Fitting a nanobody to a TM1586 nitroreductase domain

Phe92 sits in a loop of the target, a nitroreductase TM1586 domain-containing protein from Lachnospiraceae, with Tyr86 and Tyr94 for aromatic company. The site also takes in a helical stretch from Lys71 to Tyr86 and a strand from Asn43 to Leu47. The structures described here are computed, and every shift in binding is a prediction, not a measurement.

The target sequence: MVFSKKIYLSPDIKKDYRKYMRSLKMNKSGFLLYLVVFLEGENSLSLVHNSIFLNNYRKSDALIVGLALGKKAGINLIGNIVEDTYKKRNDFEYYSFFKSEEA

The starting nanobody: QVQLQESGGGLVQAGGSLRLSCAASGRTDGIIGMGWFRQAPGKEREFVATIVWGGGFTYYTDSVKGRFTISRDNAKNTVYLQMNSLKPDDTAVYYCAANTNEPSGFLFRRGYGYWGQGTQVTVSS

In silico complex, binder last:
């Protein structure tokens, strides 16, 4: 798994970022933690619970672009990404949006 | 698992206004946005407008910009389409749609997994 340098974080995640990063690295699933990701070979954002991600996509080159505590917060991050991408690029090419900040 | 119910269609003279409503019920906790599409006789269903959850970002097809406004009532899982300065070319069945898992699909039919039955809008000259 690869984390974007321009990762979006819900407020509760921002407060304790290291705690939640440790939980992910320890392969510890939680019903509250959601990831916004580009899955390998996908040009589309996905909102996945960390247990689904760790069970199905941990070994992939998936790009993690968001962390949220709760599903509602994850949906909010998607909305922010959509708006920021359109404002910057005048399109909805989210992968390019995140890669342009890292290139 | 999401049911959508449109209302507010009807017959209106050119230059008039209508307000469409769409109420979402069922498992609405996964909705990431809702939109409006329309289909005139003999044509493909086309995108009209979308509103995205989490910030209220809106986007419109070019032919309705400045005339139509999409909005959301957060308390009721209801979206609205305010249609002003209506033209005969706006005549169509208007469909409400909900997107639950396709953040890259907000402008496309395939991004929406749940649809209403449609409401007829007829604009007379």
């Amino acid at each position: 798994m690869v984390f974007s340098k321009k990762i979006y974080l819900s407020p509760d995640i921002k407060k304790d970022y290291r705690k939640y990063m440790r939980s992910l690295k320890m392969n510890k699933s939680g019903f509250l933690l959601y990831l916004v990701v580009f899955l390998e070979g996908e040009n589309s954002l996905s909102l996945v619970h960390n247990s689904i991600f760790l069970n199905n996509y941990r070994k992939s080159d998936a790009l993690i672009v968001g962390l949220a505590l709760g599903k509602k917060a994850g949906i909010n991050l998607i909305g922010n990404i959509v708006e920021d991408t359109y404002k910057k690029r005048n399109d909805f090419e989210y992968y390019s949006f995140f890669k342009s900040e890292e290139a | 698992q999401v049911q959508l119910q449109e209302s507010g269609g009807g017959l209106v003279q050119a230059g008039g206004s209508l307000r469409l409503s769409c109420a979402a019920s069922g498992r609405t906790d996964g909705i990431i946005g809702m939109g409006w599409f329309r289909q005139a006789p003999g044509k493909e269903r086309e995108f009209v407008a979308t509103i995205v959850w989490g910030g209220g970002f809106t986007y419109y097809t070019d032919s309705v910009k400045g005339r139509f406004t999409i909005s959301r009532d957060n308390a009721k899982n209801t979206v609205y389409l305010q249609m002003n300065s209506l033209k005969p070319d706006d005549t169509a069945v208007y469909y409400c749609a909900a997107n639950t898992n396709e953040p890259s699909g907000f402008l496309f039919r395939r991004g929406y997994g749940y649809w209403g039955q449609g409401t007829q809008v007829t604009v007379s000259s």

Numbering runs sequentially along each chain, with no antibody scheme. At the outset, the nanobody's Ile32 (CDR1) and Trp53 (CDR2) rest on target Ile75, Phe57 and Tyr59 (CDR2) cover the area around target Tyr86 and Phe92, and CDR3 reaches from the strand to Phe92. Each step makes one or more substitutions in the incumbent, the best design so far, and is judged against it.

The first step, F57L/Y59I/P103R/F106R, is predicted to be severely damaging, and the model finds no reliable way to dock it. In the incumbent, Phe57 lies against target Val82, Glu83, Tyr86 and Phe92, Tyr59 shares the last two, Pro103 rests on target Leu45 and Ile78, and Phe106 on Val82. Removing these rings while adding charge to a greasy surface is a plausible cause, though no one substitution can be blamed.

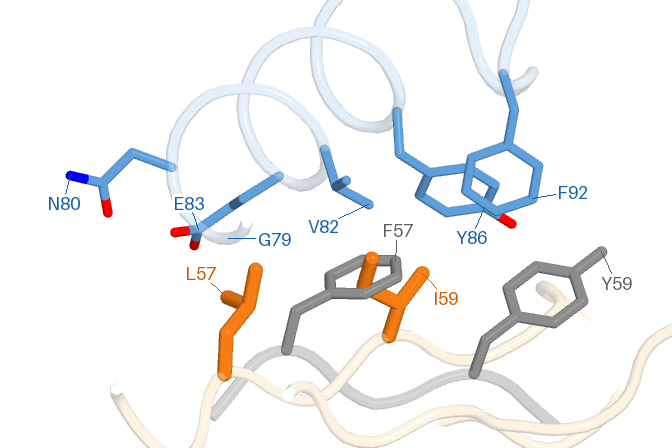
F57L and Y59I near target Val82, Glu83, Tyr86 and Phe92, with old side chains in gray, new ones in orange and target residues in blue. Only one of the repeated predictions is pictured each time, with dashes for its possible hydrogen bonds; the description keeps to bonds found in a majority of the models.

D29L/G30D/I31L/Y59R comes next and is predicted to be damaging. The new Asp30 forms a salt bridge with target Lys71, while binder positions 29 and 31 stay marginal. Arg59 keeps the contact with target Tyr86 but gives up Phe92, and binder Ile32 slips off Ile75. The lost packing may outweigh an exposed ion pair.

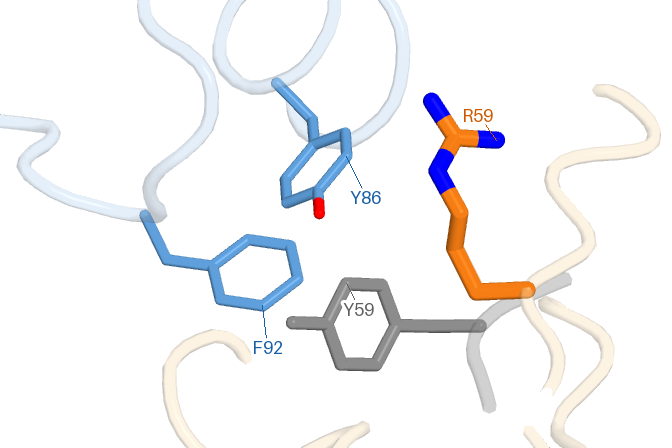
Y59R beside target Tyr86 and Phe92.

For I32L/V52I/P103S, the prediction is severe damage. Ile32 had packed on target Ile75, Val52 had grazed Gly79 and Val82, and Pro103 had added a backbone hydrogen bond to target Tyr94 to its packing. The variant has no dependable pose, so the contacts cannot say which change matters.

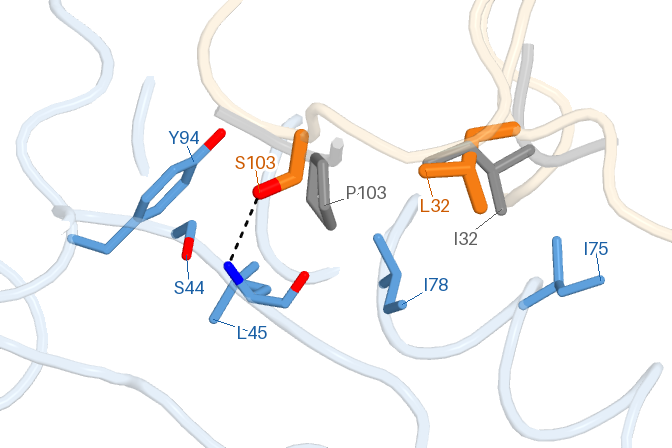
P103S and I32L with target Ser44, Leu45, Ile75, Ile78 and Tyr94.

V52T/F57Y/P103Q/L107Y is also predicted to be severely damaging, with no credible complex. It puts polar groups at hydrophobic positions, including binder Phe57 and Leu107, which both lean on target Phe92. Burying such groups without partners is costly and could be the trouble here.

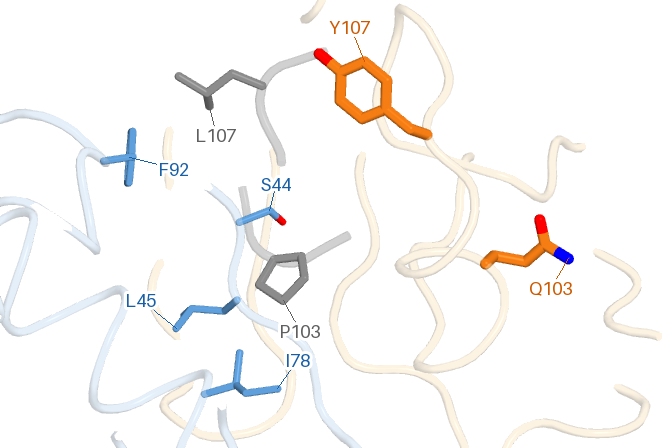
L107Y and P103Q laid onto the earlier design's pose, near target Ser44, Leu45, Ile78 and Phe92.

On its own, G54I is predicted to be highly damaging. The binder's Gly54 just brushes target Asn76, Gly79 and Asn80, and isoleucine there leaves the docking uncertain. Perhaps the helix is too close to admit a side chain, or CDR2 needs a backbone shape that glycine adopts easily.

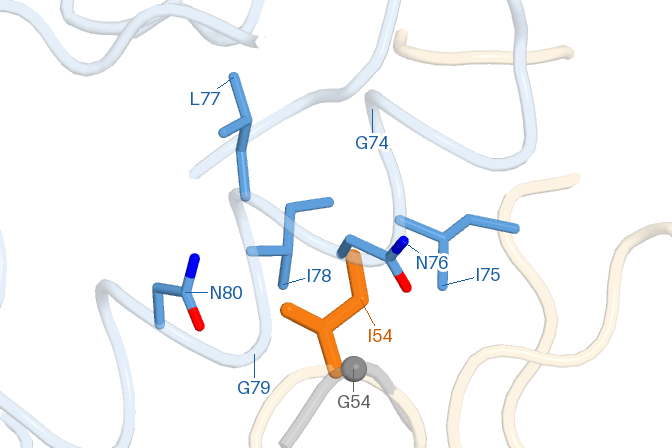
G54I laid onto the earlier design's pose, beside the target stretch from Gly74 to Asn80.

The following step, G54N/G55Y/P103L, is predicted to do severe damage and yields no trustworthy pose. It enlarges binder Gly54 along with Gly55, which had skimmed target Glu83, and replaces the proline facing the strand. This fits a shortage of room at position 54 without isolating it.

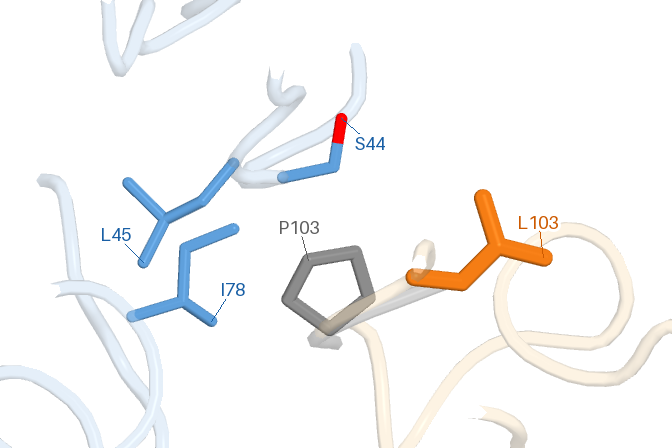
P103L next to target Ser44, Leu45 and Ile78.

D29S/P103V/S104V is predicted to be damaging. Ser29 remains peripheral, but Val103 only grazes target Ser44 and Leu45, losing the proline's packing and its backbone bond to Tyr94. Val104 adds no firm contact, and binder Trp53 loses its hold on target Ile75. Extra hydrophobicity seems of little use when it does not seat against anything.

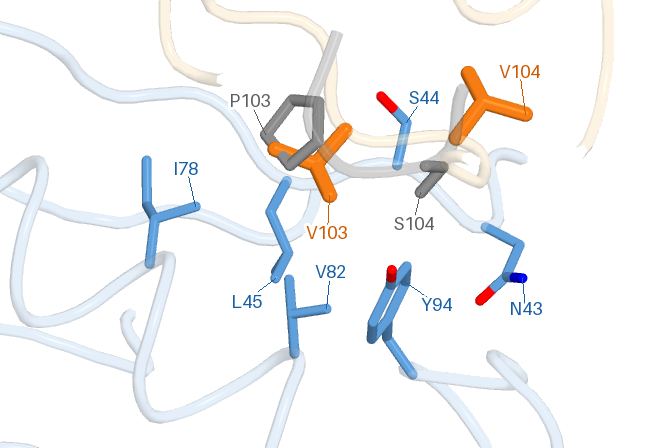
S104V and P103V among target Asn43, Ser44, Leu45, Ile78, Val82 and Tyr94.

Trimming one side chain with S104G is predicted to be severely damaging. Binder Ser104 makes only light contact with target Asn43, Ser44, Leu45 and Tyr94, yet the variant cannot be placed with confidence. The contacts do not explain so large an effect, though glycine may leave CDR3 too flexible.

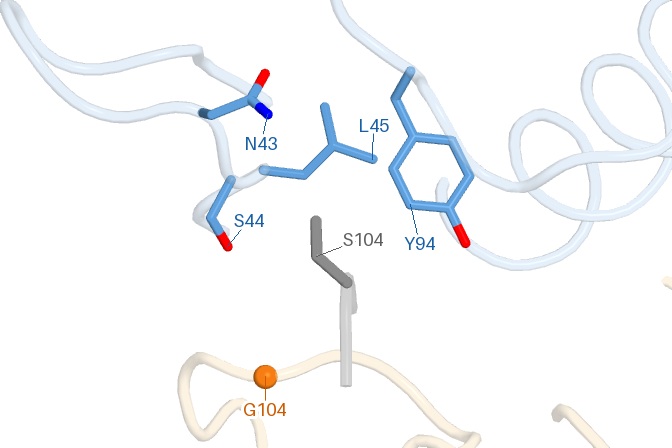
S104G laid onto the earlier design's pose, with target Asn43, Ser44, Leu45 and Tyr94.

Taken together, G30S/E102K/S104I/L107F is predicted to be damaging. Ser30 gains a hydrogen bond to target Lys71, Ile104 packs on Asn43 and Tyr94, and Phe107 keeps the leucine's contact with Phe92. Lys102, like the glutamate before it, finds no steady partner. These contacts look like gains and do not account for the result.

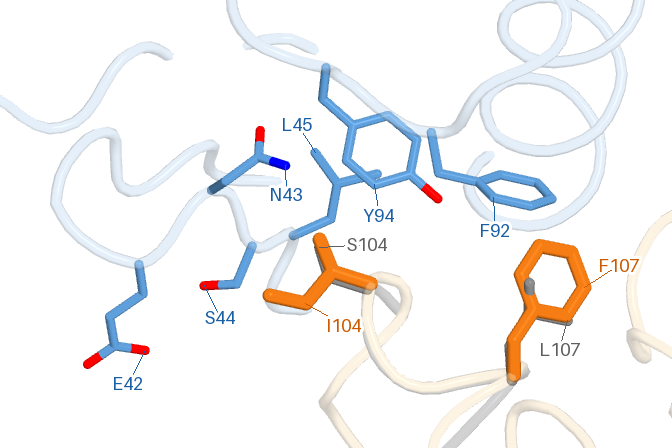
S104I and L107F with target Glu42 through Leu45, Phe92 and Tyr94.

F57R, made alone, is predicted to be severely damaging, and no convincing pose remains. The binder's phenyl ring had spanned target Val82, Glu83, Tyr86 and Phe92. Arginine could in principle pair with Glu83, but this patch appears to prefer a flat, nonpolar partner.

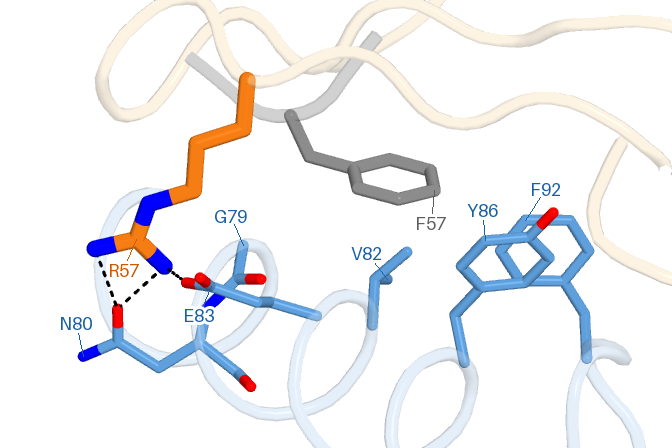
F57R facing target Val82, Glu83, Tyr86 and Phe92.

With D29N/G30W/I31P/S104T, the predicted damage is again severe. The original CDR1 residues only skirted target Lys71 and Ile75, as Ser104 did the strand. Tryptophan and proline could reshape CDR1, but without a reliable pose their effect cannot be separated from the rest.

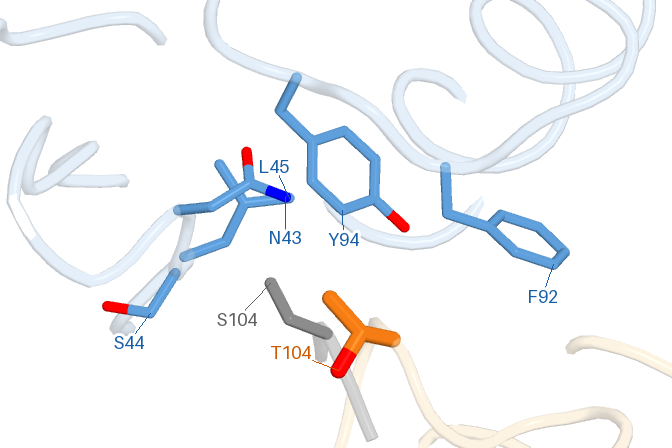
S104T near target Asn43, Ser44, Leu45, Phe92 and Tyr94.

The single substitution F57N is predicted to be very damaging as well, leaving the complex unresolved. Asparagine is too small and polar to reproduce the ring's packing between target Val82 and Phe92. Since charged and neutral replacements both fare badly, loss of the ring is the likely common cause.

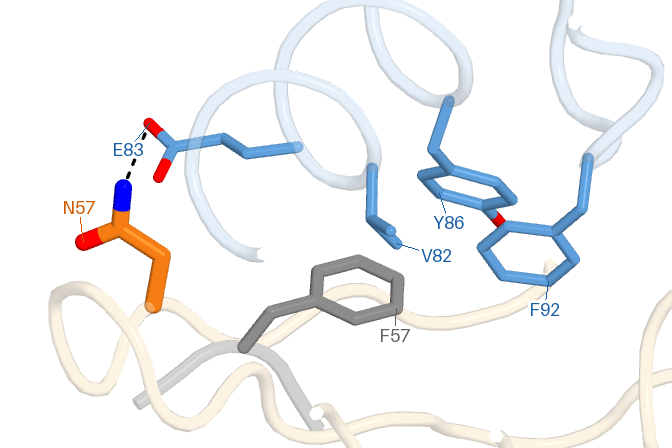
F57N with target Val82, Glu83, Tyr86 and Phe92.

G30A/I31L/V52T/E102V is predicted to be advantageous and becomes the incumbent. Where Glu102 had no steady contact, Val102 packs on target Ile78 and forms a backbone-to-backbone hydrogen bond with Leu45, and binder Ser104 makes a similar bond with Asn43. Valine favors extended backbones, so it may help CDR3 pair with the target strand. Thr52 settles on target Gly79 and Val82, while Ala30 and Leu31 make little or no contact, though credit belongs to the set.

The fit shifts elsewhere too. Binder Ile32 moves from target Ile75 to Ile78, Trp53 loosens from Ile75, and Pro103 stops packing on Leu45.

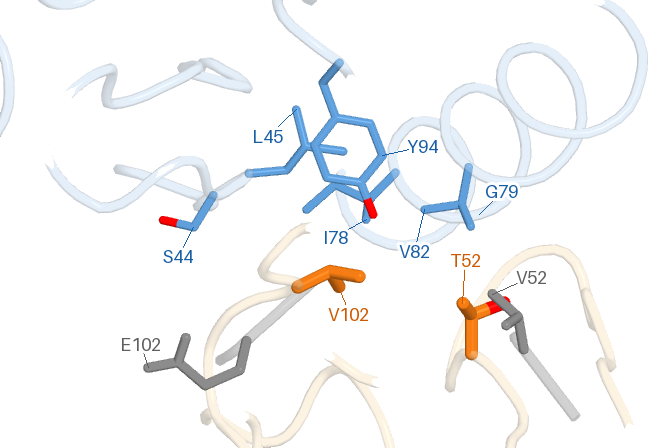
E102V and V52T with target Ser44, Leu45, Ile78, Gly79, Val82 and Tyr94.

Applied to this design, G55K is predicted to be damaging. Gly55 had only brushed target Asn76, whereas the lysine hydrogen-bonds to Asn80 and both packs against Glu83 and forms a salt bridge with it. However, binder Thr52 loses its packing on target Gly79. A side chain here may push CDR2 off the helix, at a cost the new bonds do not repay.

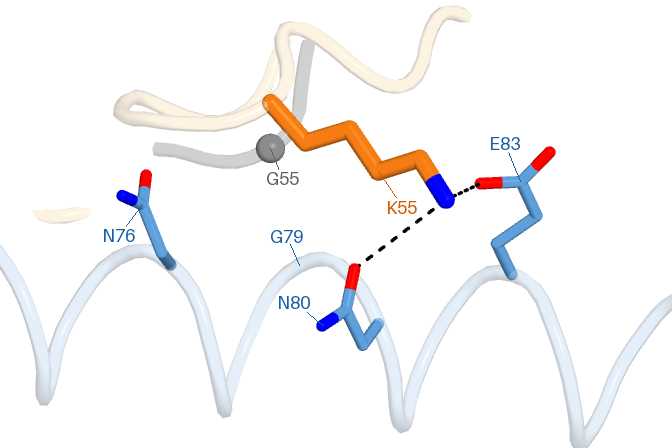
G55K beside target Asn76, Gly79, Asn80 and Glu83.

W53L is predicted to be advantageous and is carried forward. By now the tryptophan only grazes target Ile75, and leucine does the same. The gain appears at a distance, where binder Asn101 packs on target Ser46. Shedding an underused bulky ring may let the loops settle, but the local contacts offer no direct explanation.

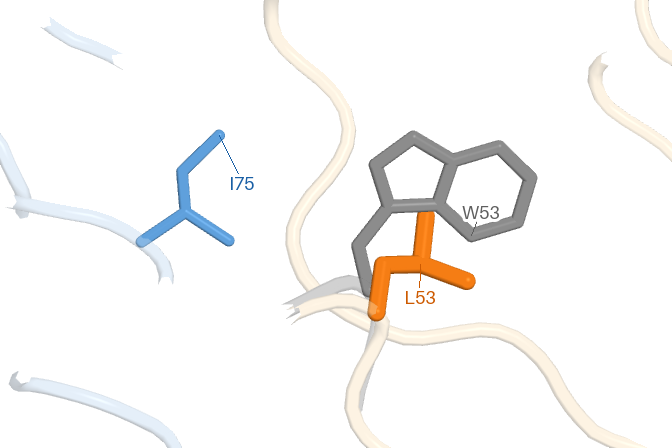
W53L next to target Ile75.

L31I/N101K/G105N is predicted to be tolerated, scarcely differing from the incumbent, which stays. Lys101 trades the asparagine's packing on target Ser46 for a salt bridge with Glu42, possibly an even exchange. Binder position 31 still just skims target Ile75, and position 105 has no steady contact before or after.

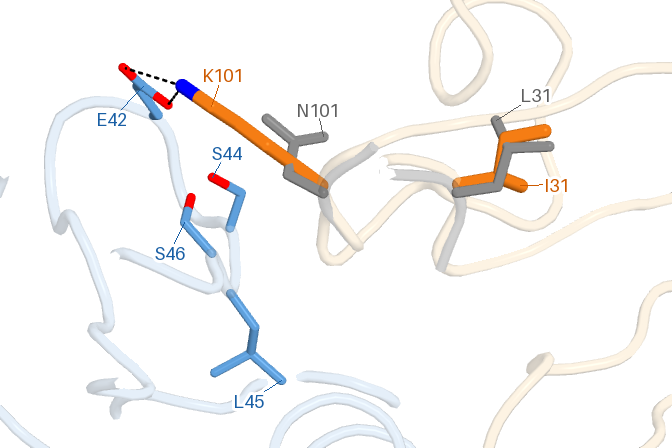
N101K and L31I, shown with target Glu42, Ser44, Leu45 and Ser46.

I32N/G54L/V102P is predicted to be severely damaging and gives no believable pose. Asparagine replaces the hydrophobic side chain packed on target Ile78, and leucine fills the glycine position beside the helix. Proline lacks an amide hydrogen, so it could disrupt the backbone pairing of binder Val102 with target Leu45. Any of these might suffice.

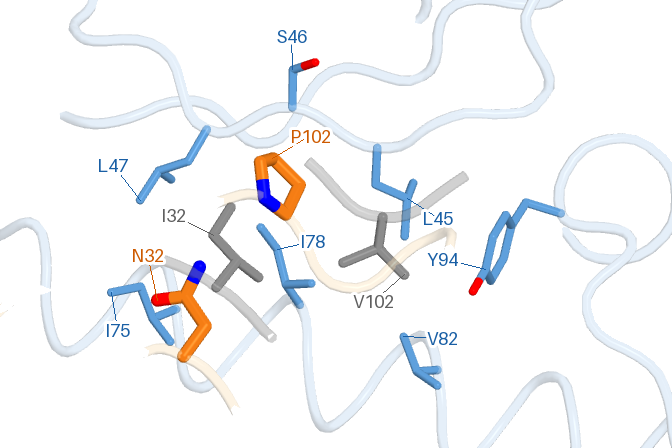
V102P and I32N with target Leu45, Ser46, Leu47, Ile75, Ile78, Val82 and Tyr94.

T52I/P103S/F106I is predicted to be advantageous and replaces the incumbent. Pro103 had come to touch the target only lightly, and Ser103 restores the backbone hydrogen bond to Tyr94. Ile52 keeps target Gly79 and Ile106 keeps Phe92, although both let go of Val82, and binder Phe57 no longer packs on Tyr86. Ile52 and Ser103 also appeared in a severely damaging step, alongside I32L, so their value seems to depend on the surrounding residues.

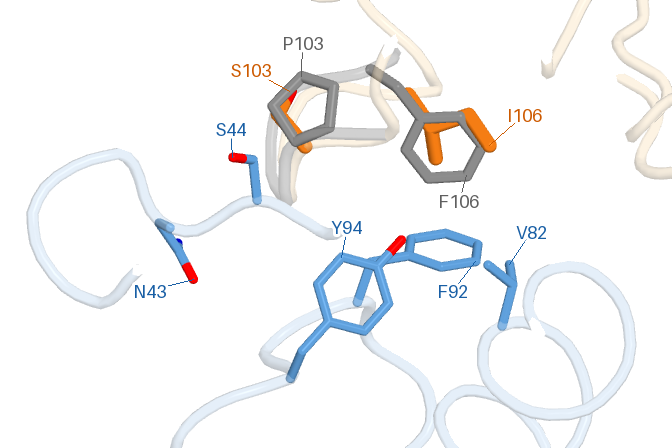
F106I and P103S with target Asn43, Ser44, Val82, Phe92 and Tyr94.

That design is the best overall, with a confidently modelled interface and predicted binding far better than at the start. It carries G30A/I31L/V52I/W53L/E102V/P103S/F106I.

Its sequence: QVQLQESGGGLVQAGGSLRLSCAASGRTDALIGMGWFRQAPGKEREFVATIILGGGFTYYTDSVKGRFTISRDNAKNTVYLQMNSLKPDDTAVYYCAANTNVSSGILFRRGYGYWGQGTQVTVSS

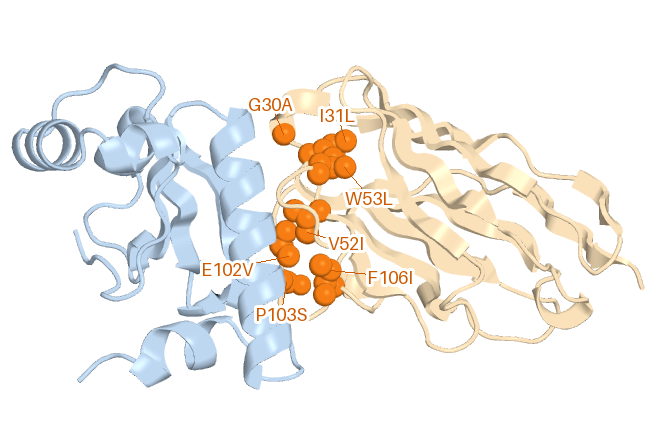
The whole final complex, with the target pale blue, the binder pale orange and side chains that differ from the start as orange spheres.

For this target, the predictions favor a hydrophobic grip on the helix and loop, combined with backbone pairing along the strand. Binder Phe57 is the clearest anchor, covering target Val82, Glu83 and Phe92. Tyr59 packs on and hydrogen-bonds to target Tyr86, while aliphatic side chains at binder positions 106 and 107 meet Phe92. Branched hydrophobic residues at 32 and 102 suit target Ile78, and one at 52 suits Gly79.

Along the strand, the favored CDR3 has Val102 bonded to the backbone of target Leu45, Ser103 to Tyr94 and Ser104 to Asn43, with Asn101 resting on Ser44 and Ser46. At the rim, binder Asp29 forms a salt bridge with target Lys71, and leucine is preferred to tryptophan at position 53.

The predictions argue against replacing Phe57 or Ser104, and against adding side chains at Gly54 or at Gly55, whose backbone bonds to target Asn76. Proline at 102 is suspect, though never tested alone. They also give little reason to chase new salt bridges at the expense of packing, since none of the designs making that trade comes out ahead.